Mutational analysis of a minibinder against a HepT-like domain-containing protein

The target is a HepT-like domain-containing protein from Chloroflexota.

Target sequence: MYSEVNEQVQVEVEQIDHLLDQYTPLIRSASQSEPNFFDVAALGTLLHSFYTGIENIFKRISLEIDGDLPSGACWHSDLLNAMAHPTDQRGAVIPDTLRLRLKEYLSFRHVFRQAYTFNLSWGKMAHLVLNCQDAWQQLKGELSAFFTDSTTI

Starting binder sequence: GPREAMFDEVVARIMKDHPYNTDPAAIGRLVRAIWPGATEKEVRTLVGFIQGAALDAAEQERDRRNGRSSD

The two are predicted to dock like this:
Amino acid sequence: MYSEVNEQVQVEVEQIDHLLDQYTPLIRSASQSEPNFFDVAALGTLLHSFYTGIENIFKRISLEIDGDLPSGACWHSDLLNAMAHPTDQRGAVIPDTLRLRLKEYLSFRHVFRQAYTFNLSWGKMAHLVLNCQDAWQQLKGELSAFFTDSTTI
Amino acid sequence: GPREAMFDEVVARIMKDHPYNTDPAAIGRLVRAIWPGATEKEVRTLVGFIQGAALDAAEQERDRRNGRSSD
Repeated sequence: MYSEVNEQVQVEVEQIDHLLDQYTPLIRSASQSEPNFFDVAALGTLLHSFYTGIENIFKRISLEIDGDLPSGACWHSDLLNAMAHPTDQRGAVIPDTLRLRLKEYLSFRHVFRQAYTFNLSWGKMAHLVLNCQDAWQQLKGELSAFFTDSTTI
Repeated sequence: GPREAMFDEVVARIMKDHPYNTDPAAIGRLVRAIWPGATEKEVRTLVGFIQGAALDAAEQERDRRNGRSSD
């Protein structure tokens, strides 16, 4: 049923894999010592691109399986929330614990929108940066399970 | 410091005048025009940062128009 959607999702998965590969040396350096101003800005770009890629995956699932996209002022949050709830068309894509985890990355995007560099602070970003590879591995596992389980519907 | 201040100035000027330009080559040309002394690392960092900000700005503008049309 969803094999074409899974193929489209895998294109986004590969782009996120590539993103994280490119930033791995900077993430490692930041885990060893506090990054300077320019590296904090680059890591802000990483976090923004990371959630953007994840959101593109969720948009694909919402559009191609659910038949629409959330709209209105809160659509980013509505989309993330929808992935944690089953519909008539599909089971939940992610558990509520991963939804809460990803919500922290969505919330960081608001900082990006409001004030570019002066709101960036390593203290506020460190846990996001240092855990994003693990969060990504968890999400890839959930996507794999979702598309495997959904092939028999 | 002076390089951090220049980073912020470049972001502010480009986002003011070109808030929806997401083309990395075009953004790079703007960065170098404003800050000819930027290192290649500084240019790459600015391009990525500004591209992300411009994508958000474009999405917000599109959502505003579509939200009003939906209402």

All structures and binding changes described here are computational predictions, not experimental observations.

1. The first mutant, D63K, alters the binder's third helix, where Asp63 forms a hydrogen bond with the target's Trp75. With this mutation, the predicted affinity falls sharply, and the starting design remains the incumbent, the best design so far. Lys63 still rests against Trp75, but the hydrogen bond is gone, as are the binder's Glu59 salt bridge to target Arg109 and its Phe49 contact with target Ala41. The likely cause is that lysine cannot accept a hydrogen bond and brings positive charge to a region that suits acidic groups.

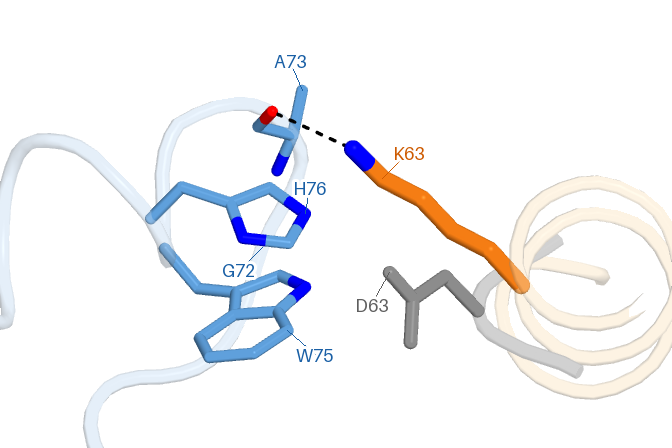
D63K beside target Trp75 and His76, with the old side chain in gray, the new one in orange and target residues in blue. Throughout, dashed lines are the polar contacts of just the one model drawn; only those that persist from model to model count as bonds in the text.

2. In the same helix, D56V replaces an aspartate that hydrogen-bonds to the target's His48 and lies against Arg113. The binder with D56V should bind much less avidly than the incumbent. Valine touches both residues but can hydrogen-bond to neither, which suggests that filling this space is no substitute for a polar partner.

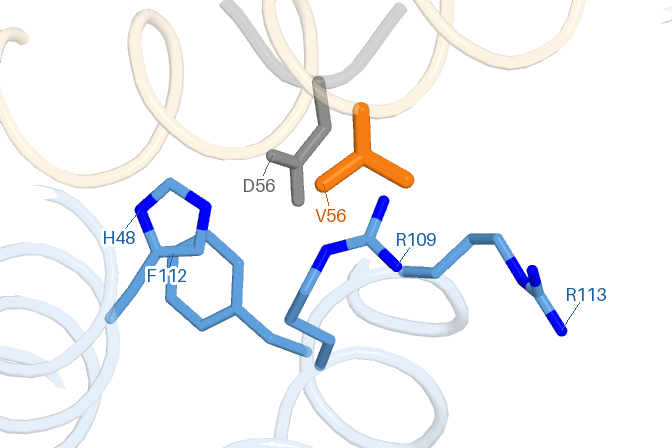
D56V among target His48, Arg109, Phe112 and Arg113.

3. G52A adds a methyl group to the third helix, where Gly52 only grazes the target's His48 and Phe112. In the prediction, the mutation appears to boost binding, and this mutant becomes the incumbent. Ala52 packs against both rings, although binder Glu59 loses its salt bridge to target Arg109. The methyl probably fills a small gap, and alanine also favors a helix more than glycine does.

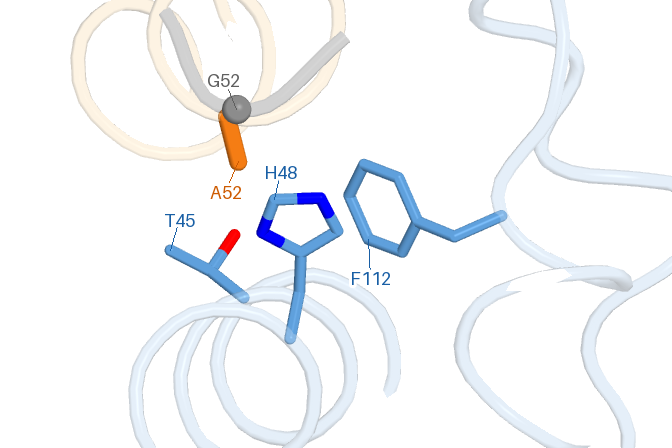
G52A with target Thr45, His48 and Phe112.

4. F7H lies in the binder's first helix, where Phe7 packs against the target's Phe37, Phe38, Ala41 and Thr117. If F7H is engineered into the binder, the target is expected to find it a far looser partner. His7 keeps the contacts with the phenylalanines but misses Ala41 and Thr117, and binder Glu59 loses a hydrogen bond to target His76. A smaller, more polar ring seems a poor match for this largely hydrophobic patch.

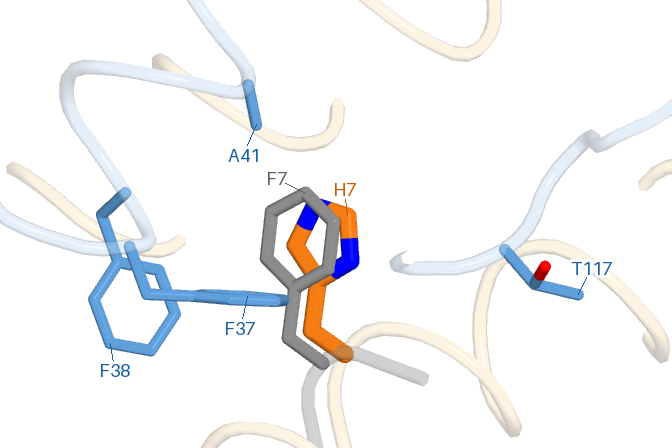
F7H with target Phe37, Phe38, Ala41 and Thr117.

5. F7L puts an aliphatic side chain in place of the same phenylalanine, facing the same target residues. Its predicted binding falls far short of the incumbent's. Like histidine, Leu7 reaches only Phe37 and Phe38. Binder Thr45 moves against target Phe38 as binder Arg3 leaves it, and the Glu59 hydrogen bond is again lost. Hydrophobicity alone is apparently insufficient, and the size and flat shape of the phenyl ring probably matter.

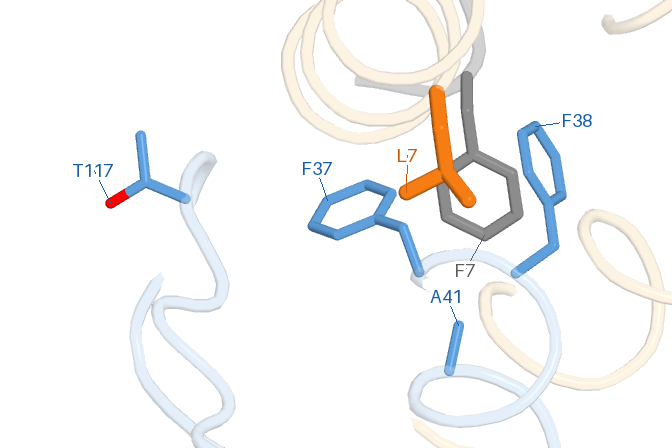
F7L with target Phe37, Phe38, Ala41 and Thr117.

6. D8H changes the next residue of the first helix, Asp8, which hydrogen-bonds to the target's Thr117. With D8H, the computed affinity rises, and the mutation joins G52A in the incumbent. His8 gives up that hydrogen bond and packs against target Phe37, so a ring may suit this aromatic neighbor better than a carboxylate does. The shifts at binder Arg3, Thr45 and Glu59 repeat those seen with F7L and are therefore unlikely to explain the gain.

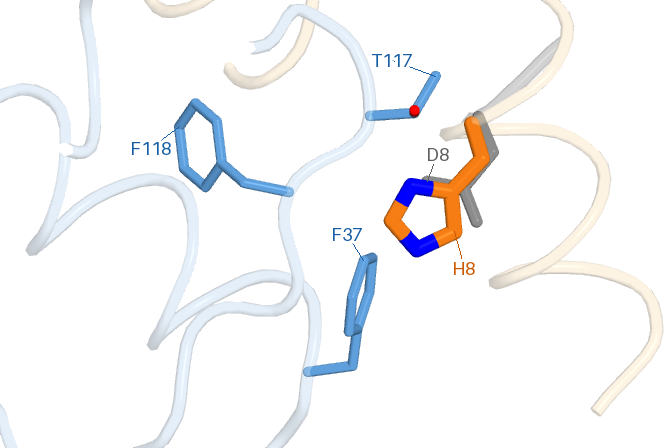
D8H near target Phe37, Thr117 and Phe118.

7. T45W enlarges a third-helix residue that sits against the target's Phe38, Ala41 and Ala42. This mutant should bind far less avidly than the incumbent. Trp45 keeps Ala42 and reaches target Tyr23 and Leu26, but leaves Ala41 and Phe38, the latter now touched by binder Arg3. The indole is probably too bulky for the space that threonine occupies, and its new contacts do not appear to compensate.

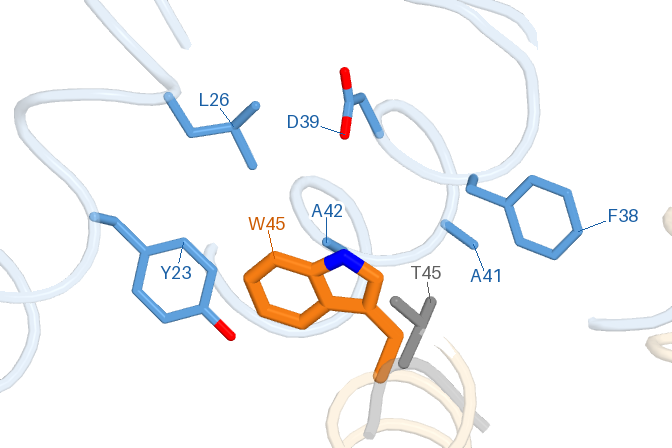
T45W among target Tyr23, Leu26, Phe38, Ala41 and Ala42.

8. One helical turn further on, F49E replaces a phenylalanine that contacts the target's Ala41, Phe112 and Phe118. By the calculation, the mutation appears to compromise binding severely. No reliable bound arrangement emerges, so contacts cannot be assigned to Glu49. Removing a large ring and placing a charge among nonpolar side chains would both be expected to be costly.

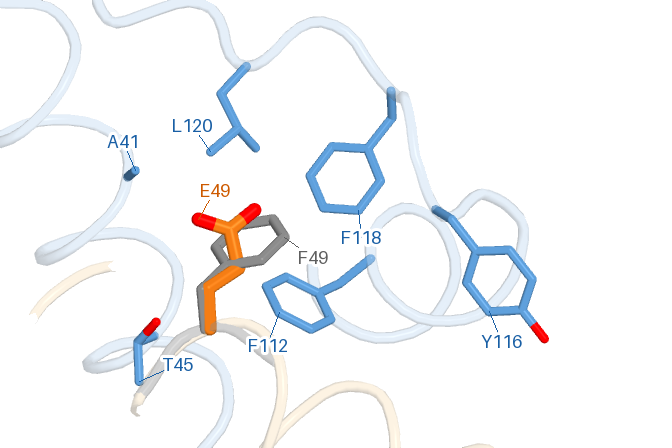
F49E, with the mutant superimposed on the incumbent's pose, near target Ala41, Phe112, Tyr116 and Phe118.

9. D71Y alters the last residue of the binder, a loop aspartate that lies against the target's His76. With a tyrosine there, the target is predicted to find the binder an essentially unchanged partner, and the mutation is not retained. Tyr71 only brushes target Ala73. The chain end is probably too mobile for either side chain to contribute much.

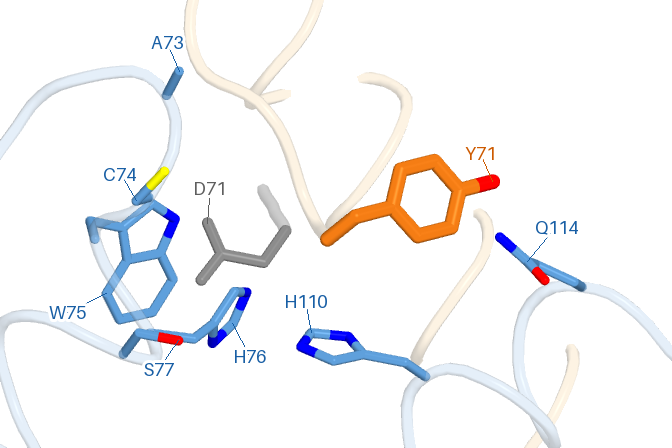
D71Y near target Ala73, Trp75 and His76.

10. E4K reverses the charge of a first-helix residue that packs against the target's Phe37. The mutant's modelled binding parallels that of the incumbent, which stays in place. Lys4 also packs against Phe37, suggesting that the contact depends on the hydrocarbon stem common to both side chains. Further off, binder Asp56 and Glu59 gain salt bridges to target Arg109 and binder Arg68 leaves target Trp75, with no evident net effect.

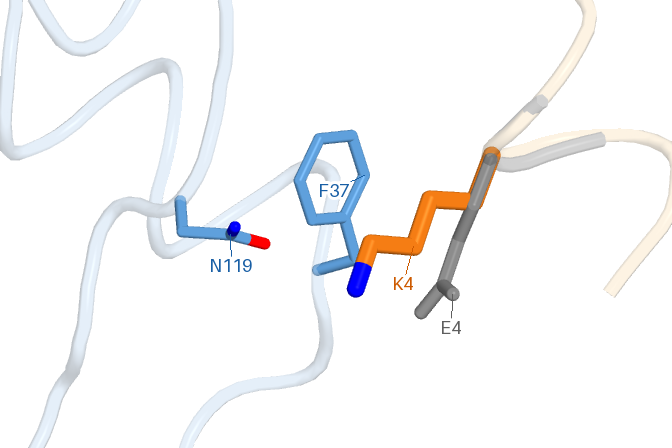
E4K beside target Phe37 and Asn119.

11. D56I returns to Asp56, which in the incumbent hydrogen-bonds to the target's His48, packs against it and Arg113, and forms a salt bridge with that arginine. With D56I, the predicted affinity falls. Ile56 packs against His48 and Phe112 but forfeits both polar interactions. Binder Glu59 regains its links to target His76 and Arg109, while binder Arg68 leaves Trp75. The penalty is milder than with valine, though measured against a different incumbent, and both results point to a need for polar chemistry here.

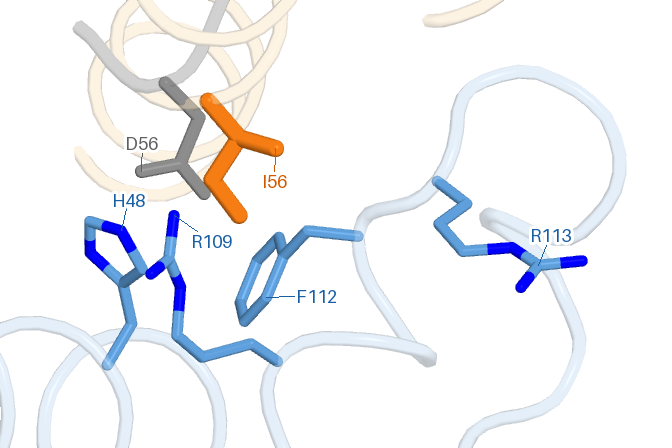
D56I among target His48, Arg109, Phe112 and Arg113.

12. A53L lengthens a third-helix side chain that is only marginally in contact with the target's Phe112. The binder with A53L should bind more avidly than the incumbent, and it takes over that role, carrying G52A and D8H with it. Leu53 packs against target Phe112, Arg113 and Tyr116. It probably fills room that alanine leaves empty, burying nonpolar surface against the aromatic rings and the stem of the arginine.

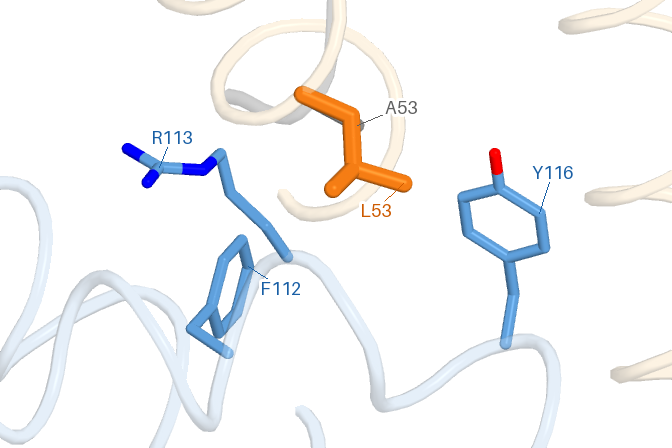
A53L with target Phe112, Arg113 and Tyr116.

13. S70A removes a hydroxyl from the binder's terminal loop, where Ser70 lightly touches the target's Ala73. In the prediction, the mutation appears to be neutral, and it is not carried forward. Ala70 makes an equally faint contact, now with target Arg113. As with D71Y, this is consistent with a tail that has no settled place on the target.

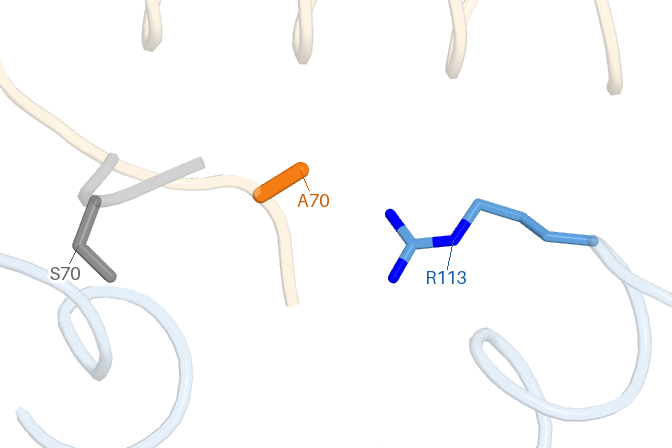
S70A near target Arg113, with the incumbent superimposed on the mutant's pose.

14. F7V places a small, branched side chain at binder position 7, where the phenylalanine now contacts the target's Phe37, Phe38 and Ala41. If this mutation is introduced, the target is expected to find the binder a much looser partner. Val7 retains Phe37 and Phe38 but not Ala41. Binder Thr45 also loses target Phe38, while binder Phe49 picks up target Leu120. Histidine, leucine and valine all fail to reach Ala41, which suggests that spanning the whole patch is what distinguishes phenylalanine.

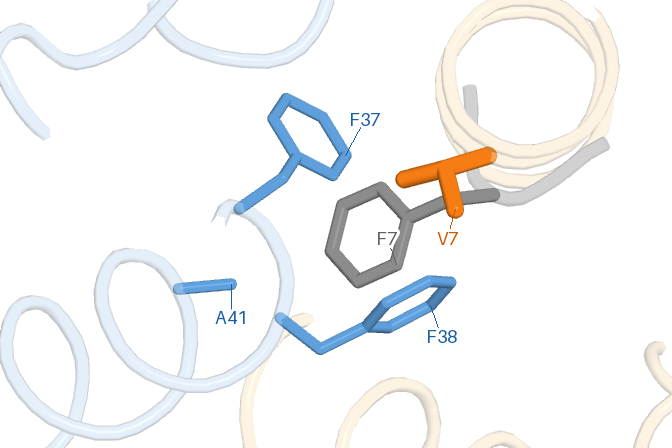
F7V with target Phe37, Phe38 and Ala41.

15. E42R reverses a charge in the third helix, where Glu42 lies against the target's Phe38. The mutant's predicted binding roughly matches the incumbent's, and glutamate is kept. Arg42 makes the same contact, and binder Arg3 replaces Thr45 against Phe38. As at position 4, a long side chain of either charge seems able to cover the edge of the aromatic patch.

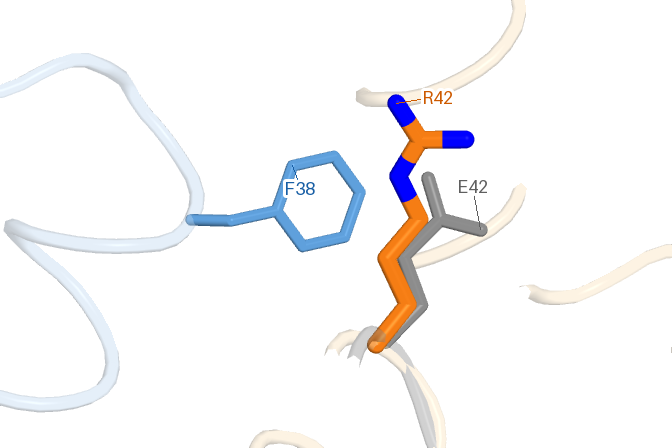
E42R beside target Phe38.

16. F49Q substitutes an uncharged polar residue for binder Phe49, which now packs against the target's Ala41, Phe112 and Ala115. With F49Q, the computed affinity falls steeply, and the incumbent stands. Gln49 keeps only Phe112. Binder Trp35 and Thr45 both lose target Phe38, although binder Ala12 gains target Tyr116. Since neutral glutamine and charged glutamate both fare badly, the loss of the large hydrophobic ring is the likely common cause.

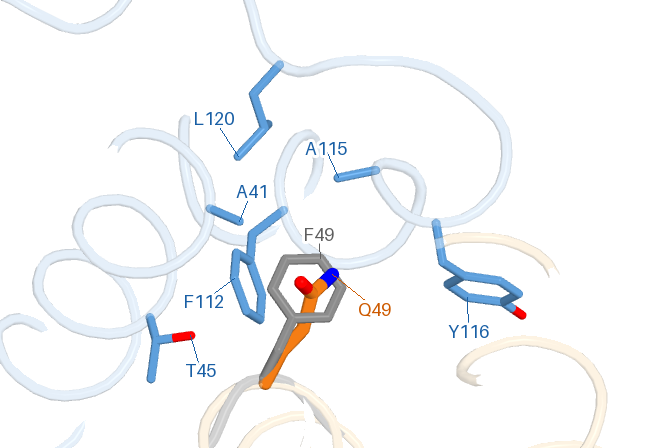
F49Q among target Ala41, Phe112, Ala115 and Tyr116.

The best design overall is D8H/G52A/A53L, which is predicted to bind far better than the starting design and has a confidently modelled interface. In this complex, binder His8 not only packs against target Phe37 but also hydrogen-bonds to Asn119 and to the backbone of Tyr116.

Final binder sequence: GPREAMFHEVVARIMKDHPYNTDPAAIGRLVRAIWPGATEKEVRTLVGFIQALALDAAEQERDRRNGRSSD

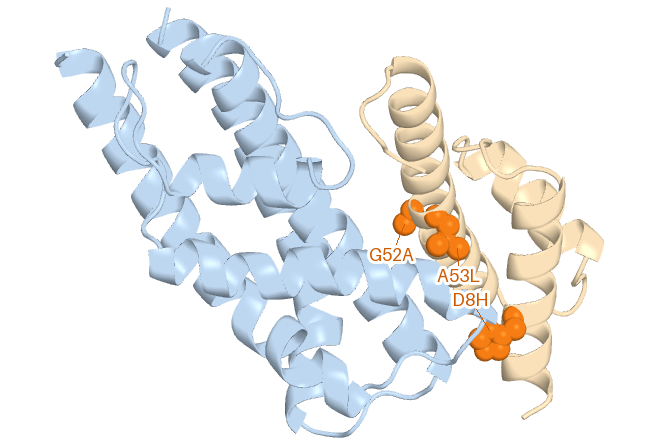
The final complex, with the target in pale blue, the binder in pale orange and the side chains that differ from the start as orange spheres.

Against this target, the predictions favor a closely fitted hydrophobic core presented by the binder's first and third helices. Phenylalanine is preferred at position 7, spanning target Phe37, Phe38 and Ala41, and at position 49, between target Ala41 and Phe112. Around these anchors, size appears to matter: threonine rather than tryptophan at 45, alanine rather than glycine at 52, and leucine rather than alanine at 53, where target Phe112, Arg113 and Tyr116 leave room. Histidine at 8 offers both a ring for packing and hydrogen-bonding groups.

Further along the third helix, the predictions favor acidic residues, with Asp56 facing target His48, Arg109 and Arg113, and Asp63 hydrogen-bonded to target Trp75. The changes they disfavor are smaller or polar replacements for either phenylalanine, great bulk at 45, aliphatic side chains at 56 and lysine at 63. Charge reversal at 4 or 42 and the mutations tried at 70 and 71 leave predicted binding about the same, so these positions seem to offer the most freedom.